The target is very-long-chain (3R)-3-hydroxyacyl-CoA dehydratase from Pentapetalae.

Target sequence: MPPPSNLYLFGYNSLQAFGWAIAIFRILSNFISTGSFYGGYASAGDLICLLQSVAFLEVIHGAIGLVPSGVVLPLMQWGGRTHFLLAIVRQIDEVQELPAVFITFLAWSLSEVHCIYCALSRGVVYW

Starting minibinder sequence: QDHHEAEEEERRRLIFIILDGLLQKLAIKQYRIKENDDDDDDDDEEDEIIGEAIILLIIMVLA

A model of the two together, with the target as the first chain:
């Protein structure tokens, strides 16, 4: 049986990967159905806000030494994305419909799934 | 144990922070263009912004 901390990280990463994969599905389904960038926030915006807010735990994981990520860079990444998402995109309806915001959501979602997949693959191999 | 894994993760986060900043600037620029209503210049600028954002998406995924 792996240590409890490894089980926790596996569970956390799996849930995050699942959530971001759902976000990819919603974004792409919206684009395919409408033929446009319009409606991407309506389809996936709340999910992305939730996933990004919960991702603060990754900063805590680095701060307590659970993972060797450090604190400064994870905090900068989380803070920049969360500020943009919650303070700008969520607050301004016109911004929610911009093609650049749609592309940003797709970039975040694809990158999160890829990075988490790599982390999960390493965790499985080491067990 | 794995300094190389920590170094790789640090490099990836630095790249993501830079790319996030560029994507955010493109989004703000796109918002300003739509708010200001200049039809001929707006069309060319908007296509350019979309293209640049897609390039940044590809770079971010490949990192």
């Amino acid at each position: 049986m792996p240590p409890p901390s490894n089980l926790y990280l596996f569970g956390y990463n799996s849930l995050q990967a699942f959530g971001w994969a759902i976000a990819i599905f919603r974004i792409l389904s919206n684009f395919i159905s409408t033929g446009s960038f319009y409606g991407g926030y309506a389809s996936a915006g709340d999910l992305i806000c939730l996933l990004q807010s919960v991702a603060f735990l990754e900063v805590i994981h680095g701060a307590i030494g659970l993972v060797p990520s450090g604190v400064v860079l994870p905090l900068m990444q989380w803070g920049g994305r969360t500020h943009f998402l919650l303070a700008i995109v969520r607050q301004i309806d016109e911004v929610q419909e911009l093609p650049a915001v749609f592309i940003t959501f797709l970039a975040w979602s694809l990158s999160e799934v890829h990075c988490i997949y790599c982390a999960l693959s390493r965790g499985v191999v080491y067990w | 144990q794995d300094h190389h894994e920590a170094e790789e993760e640090e490099r990836r986060r630095l790249i993501f922070i830079i790319l996030d900043g560029l994507l955010q600037k493109l989004a703000i620029k796109q918002y300003r263009i739509k708010e200001n209503d200049d039809d001929d210049d707006d069309d060319d600028e908007e296509d350019e912004i979309i293209g640049e954002a897609i390039i940044l998406l590809i770079i971010m995924v490949l990192a």

All structures and binding changes described here are computational predictions, not measurements.

## Variant 1: Phe16His + Ala27Val

In the binder's first helix, Phe16 lies against target Gln77 and Cys115, and Ala27 against target Phe84. According to the prediction, the substitutions make the binder better at holding the target, and this variant becomes the template, the design on which further substitutions are made.

Val27 keeps target Phe84 and adds Ala100 and Val101, whereas His16 only grazes the target. Valine plausibly fills a hydrophobic space that alanine leaves open, although neither substitution is tested alone.

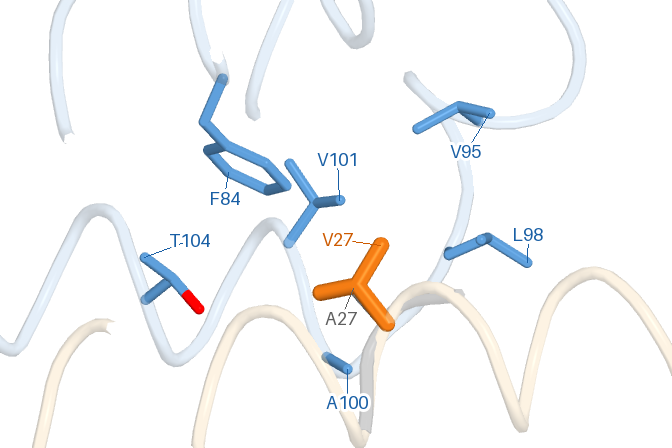
Ala27Val, with the old side chain gray, the new one orange and target residues, including Phe84, Ala100 and Val101, blue. Dashes in these pictures mark polar contacts in a single prediction; some don't hold up in repeat predictions, and the text doesn't count them.

## Variant 2: Asp20His + Tyr31His

Binder Asp20, midway along the first helix, forms a salt bridge with target Arg81 and a hydrogen bond to Trp108. Binder Tyr31 touches target Glu94, Val95 and Leu98. The binder bearing both histidines is predicted to stick far worse than the template.

His20 retains the hydrogen bond but loses the salt bridge, and His31 loses target Glu94. A mostly neutral histidine is probably a poor replacement for a carboxylate beside arginine.

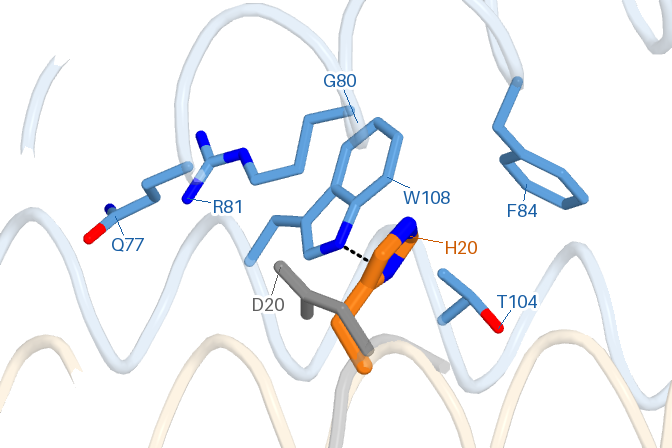
Asp20His beside target Arg81, Phe84 and Trp108.

## Variant 3: Arg13Phe + Leu26Ala

On the first helix, binder Arg13 rests on target Leu73, Pro74 and Gln77, hydrogen bonding to the last, while binder Leu26 just brushes target Ala100. The computed outcome for engagement of the target is a loss.

Phe13 keeps those neighbours and adds target Ser69, and Ala26 stays marginal. The ring cannot supply arginine's hydrogen bond, which may outweigh the extra packing.

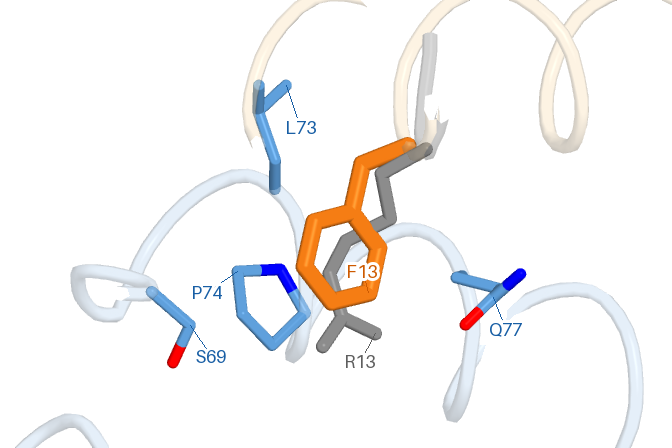
Arg13Phe among target Ser69, Leu73, Pro74 and Gln77.

## Variant 4: Leu14Ile + Gln24Tyr

Leu14 and Gln24, both in the binder's first helix, contact target Leu73 and Phe84, respectively. The variant brings no gain and no loss in predicted binding, so the template stands.

Ile14 still meets target Leu73, as suits a similar hydrophobic side chain. Tyr24 reaches target Ile88 as well as Phe84, but the added contact brings no evident benefit.

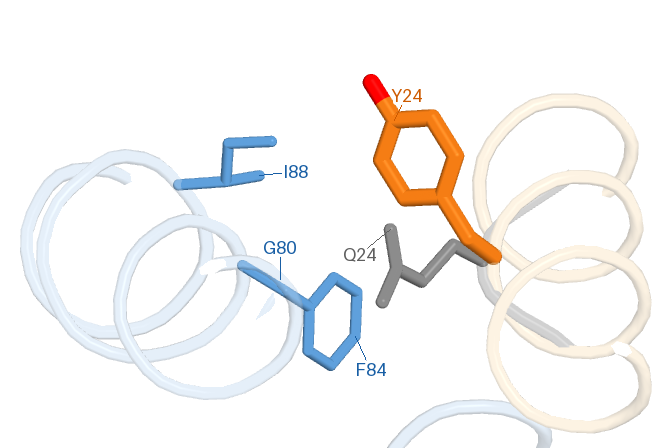
Gln24Tyr near target Gly80, Phe84 and Ile88.

## Variant 5: Ala6Asp + Gln24Tyr

Binder Ala6, early in the first helix, touches target Pro68, and binder Gln24 again starts against target Phe84. Following these substitutions, modelled binding is essentially unaltered, and neither is kept.

Asp6 and Tyr24 hold the same partners as their predecessors. Two neutral results suggest that tyrosine at binder position 24 is tolerated without being useful.

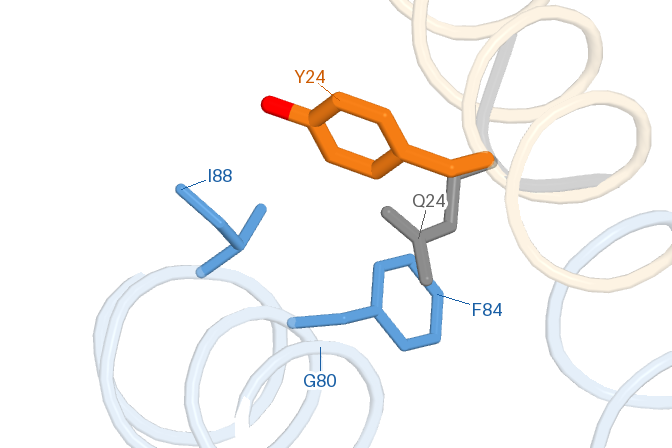
Gln24Tyr with target Phe84 and Ile88.

## Variant 6: Arg13Ser + Ile17Val

Binder Arg13 and Ile17, a helical turn apart, both contact target Leu73 and Gln77. According to the prediction, shortening them makes the binder worse at holding the target.

Ser13 reaches only target Leu73, while Val17 touches target Met76 and Gln77. Serine can form hydrogen bonds but seems too short to replace this one, and the smaller valine may also contribute.

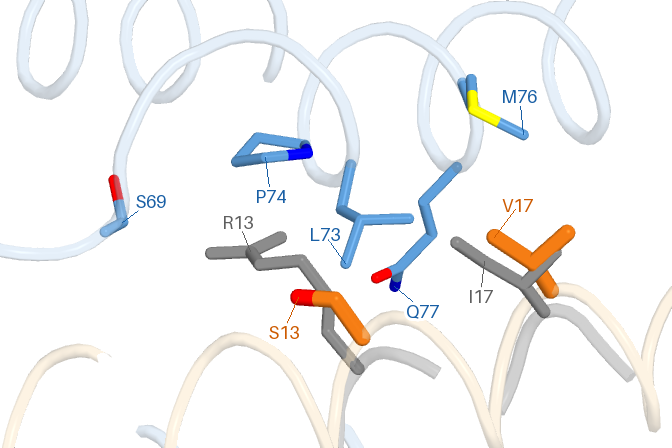
Arg13Ser + Ile17Val facing target Leu73, Pro74, Met76 and Gln77.

## Variant 7: Glu10Leu + Val27Gln

In the first helix, binder Glu10 leans on target Leu73, and binder Val27 sits among target Phe84, Ala100 and Val101. The binder bearing this pair is expected to stick far worse than the template.

Both new residues keep these contacts, and Gln27 even hydrogen bonds to target Thr104. Placing an amide among nonpolar groups may cost more in lost hydration than the bond repays, though Leu10 could share responsibility.

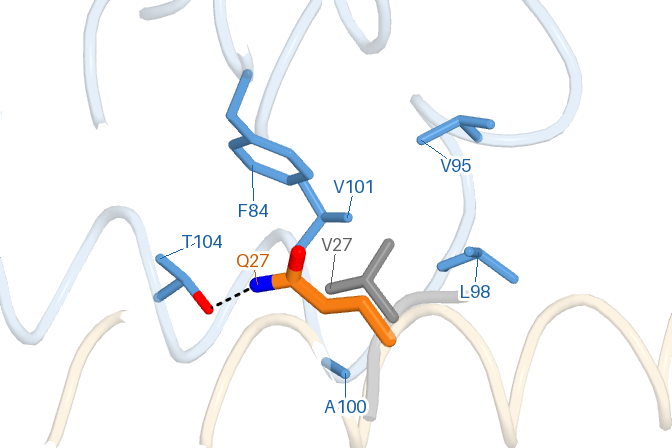
Val27Gln amid target Phe84, Ala100, Val101 and Thr104.

## Variant 8: Arg13Thr + Val61Lys

Binder Arg13 supplies the hydrogen bond to target Gln77, and Val61, near the end of the binder's second helix, touches target Leu110. The predicted outcome for binding is a large loss.

Thr13 touches target Leu73 and Gln77 without the bond, and Lys61 finds no lasting partner. Both changes probably matter, since threonine lacks arginine's reach and charged lysine is a poor match for leucine.

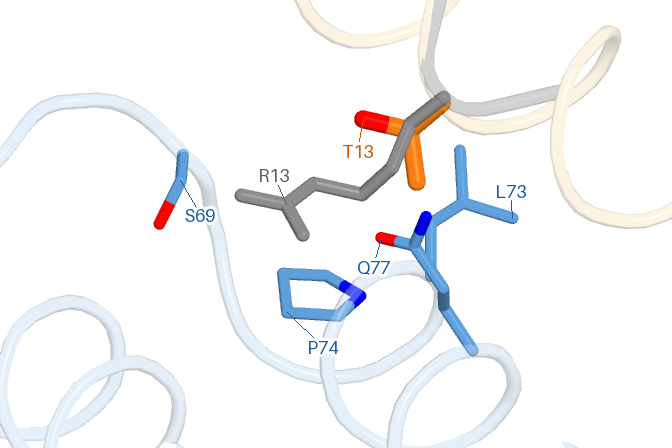
Arg13Thr beside target Leu73, Pro74 and Gln77.

## Variant 9: Gln24Glu + Met60Gln

Binder Gln24 meets target Phe84, while Met60 in the binder's second helix lies on target Ala107 and Ser111. This variant is one to drop, with far weaker predicted binding.

Glu24 keeps its contact, but Gln60 only skims the target. The loss of methionine's flexible, nonpolar packing is a likely cause, although a new charge beside target Phe84 may also hurt.

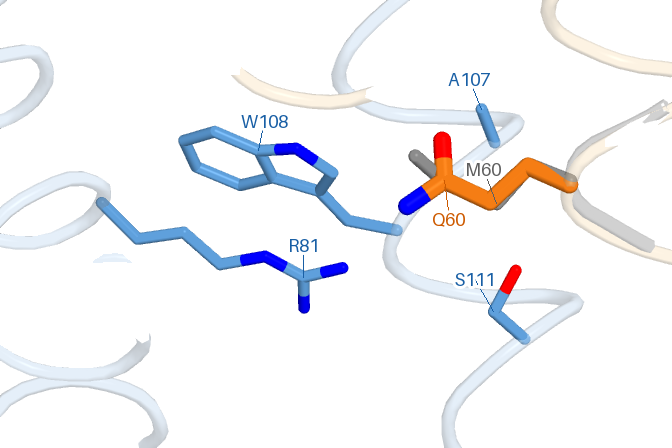
Met60Gln near target Arg81, Ala107, Trp108 and Ser111.

## Variant 10: Lys34Arg + Asp37Gly

Binder Lys34, late in the first helix, touches target Leu98, and Asp37 in the binder's loop has no stable target contact. Following these substitutions, computed binding is enhanced, and the variant becomes the new template.

Arg34 still touches target Leu98 and Gly37 gains no partner, so the contacts do not explain the gain. Glycine might ease the turn out of the helix or reduce repulsion in a very acidic loop.

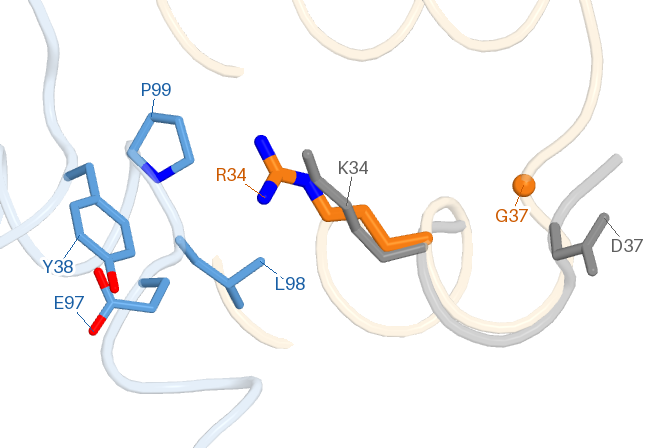
Lys34Arg + Asp37Gly with target Tyr38, Glu97, Leu98 and Pro99.

## Variant 11: Gln24Tyr + Tyr31His

In the new template, binder Gln24 contacts target Phe84, and binder Tyr31 contacts target Glu94 and Val95. According to the prediction, the pair leaves the binder about as good at holding the target, and it is not carried forward.

Tyr24 adds target Ile88, and His31 lies against target Val95 and Leu98. Histidine appears tolerable here, which points to Asp20His as the likelier source of the loss in variant 2.

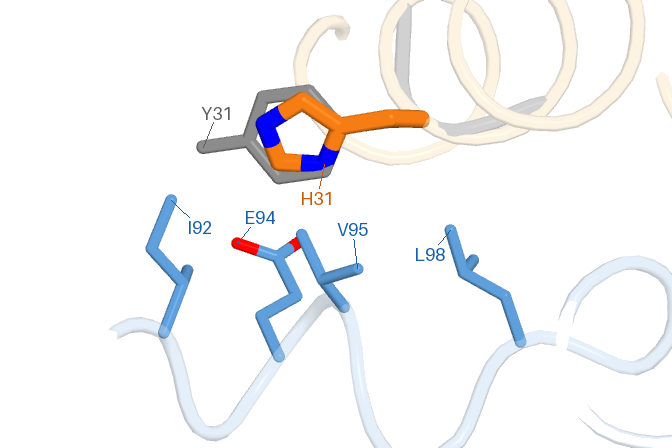
Tyr31His beside target Glu94, Val95 and Leu98.

## Variant 12: Glu5Lys + Ala53Pro

Glu5 in the binder's first helix forms a salt bridge with target Arg122, and Ala53 in its second helix touches target Ile103. With both substitutions, the binder is modelled as sticking far worse than the template.

Lys5 loses the bridge and brings a like charge toward the arginine. Pro53 contacts target Ala100 and Ile103, but proline lacks a backbone amide hydrogen and may distort the helix. Either effect could account for the loss.

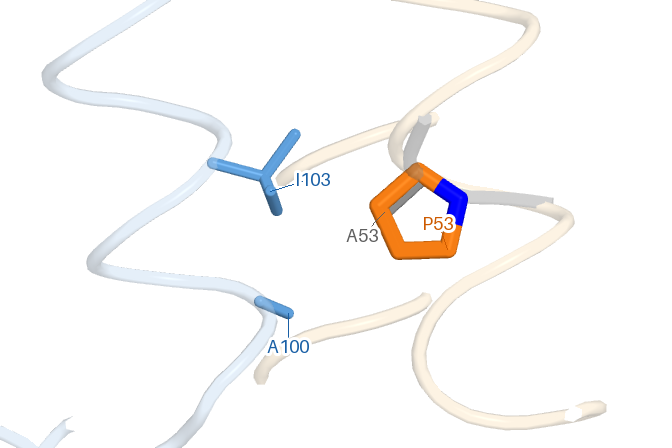
Ala53Pro next to target Ala100 and Ile103.

## Variant 13: His16Met + Arg34Phe

Binder His16 sits loosely by target Gln77, Arg81, Ser111 and Cys115, and binder Arg34 rests on target Leu98. The computed result is a loss of target engagement.

Met16 remains loosely placed, Phe34 trades target Leu98 for Glu94, and binder Arg13 packs less closely against target Gln77. Nonpolar side chains may suit these largely polar neighbours poorly, but the two effects cannot be separated.

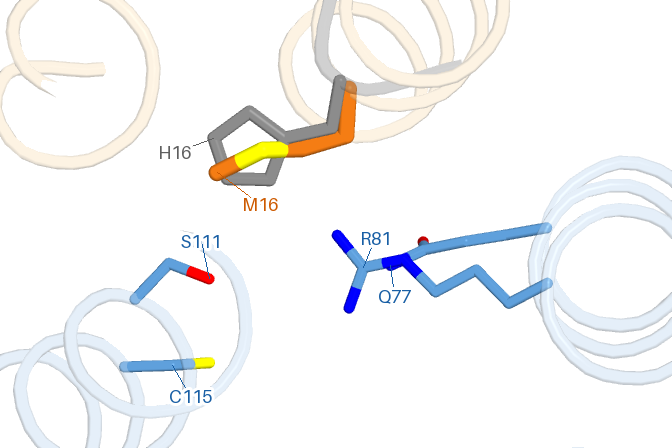
His16Met among target Gln77, Arg81, Ser111 and Cys115.

## Variant 14: Glu10Val + Arg34Ala

Binder Glu10 and Arg34 touch target Leu73 and Leu98, respectively. The variant is dropped, as it is predicted to bind worse.

Val10 keeps its partner, but Ala34 hardly reaches target Leu98, and binder Arg13 again loses packing against target Gln77. Together with variant 13, this suggests that binder position 34 benefits from a long, flexible side chain.

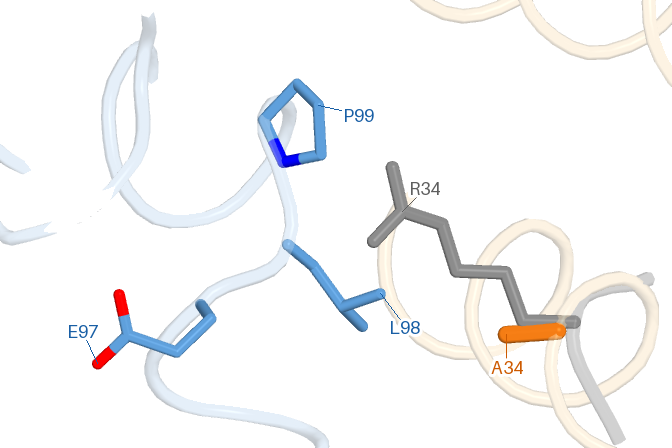
Arg34Ala near target Glu97, Leu98 and Pro99.

## Variant 15: Tyr31Phe + Leu57Tyr

Binder Tyr31 touches target Glu94 and Val95, while Leu57 in the binder's second helix nestles among target Ile103, Leu106 and Ala107. Following these substitutions, predicted binding is greatly reduced.

Phe31 adds target Ile92 and Tyr57 adds target Leu110, yet binder Ile50 and Ile54 lose target Phe37 and Ile103, respectively. The bulky tyrosine may lever the second helix away, gaining local contact at its neighbours' expense, though it is not tested alone.

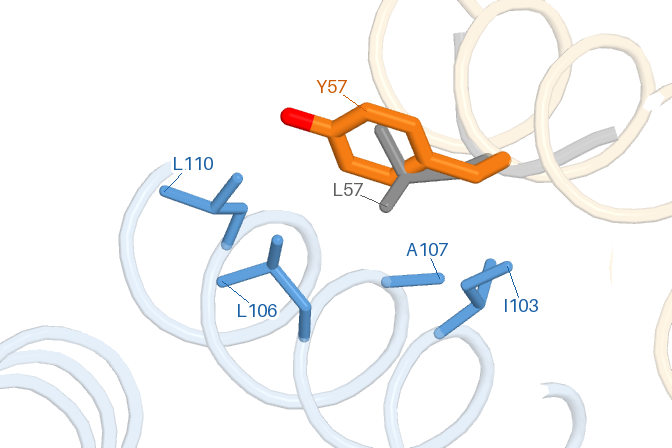
Leu57Tyr against target Ile103, Leu106, Ala107 and Leu110.

## Variant 16: Glu5Trp + Gln30Ile

Binder Glu5 pairs with target Arg122. Further along the same helix, Gln30 contacts target Leu98 and Pro99 and hydrogen bonds to the backbone of Ala100. According to the prediction, the substitutions make the binder far worse at holding the target.

Trp5 lies against target Pro68 and Arg122 without a salt bridge, and Ile30 retains only target Leu98. Hydrophobic bulk apparently fails to make up for the lost polar interactions.

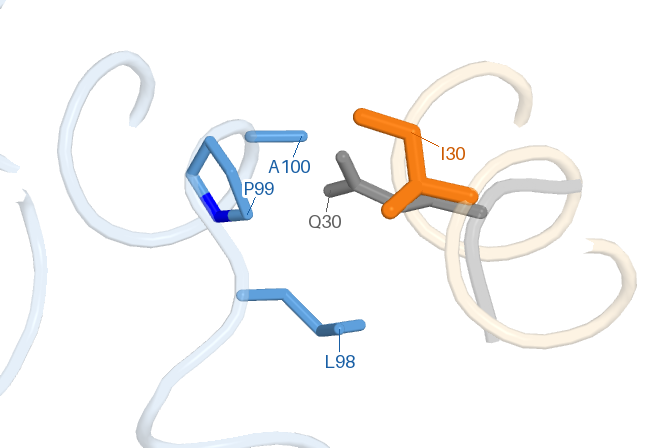
Gln30Ile beside target Leu98, Pro99 and Ala100.

## What the predictions favor

The best design overall is variant 10, which carries Phe16His + Ala27Val + Lys34Arg + Asp37Gly. It is predicted to bind better than the starting design, and its interface is modelled with confidence.

Final sequence: QDHHEAEEEERRRLIHIILDGLLQKLVIKQYRIRENGDDDDDDDEEDEIIGEAIILLIIMVLA

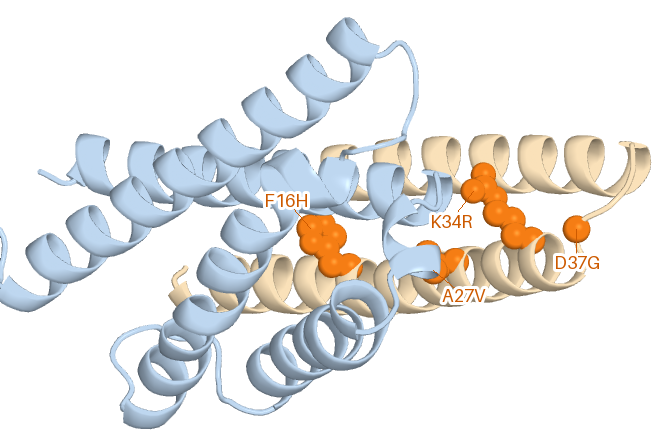
The final complex, with the target pale blue, the binder pale orange and side chains that differ from the start as orange spheres.

Because the substitutions come in pairs, preferences at single positions are inferences. On the binder's first helix, the predictions favor polar side chains with specific partners: acidic Glu5 and Asp20 for target Arg122 and Arg81, a long donor such as Arg13 for target Gln77, and Gln30 for the backbone of target Ala100. They also favor compact, nonpolar Val27 near target Phe84, and a long side chain such as Arg34 over target Leu98, accompanied by Gly37 in the binder's loop. Binder positions 24 and 31 seem more forgiving, accepting tyrosine and histidine, respectively.

On the binder's second helix, the predictions favor nonpolar Ile50, Ala53, Ile54, Leu57, Met60 and Val61, which cover the target surface around Ile103, Ala107 and Leu110. They disfavor proline, a bulky ring, or polar and charged groups on this face, and they disfavor giving up the first helix's salt bridges and hydrogen bonds for extra packing.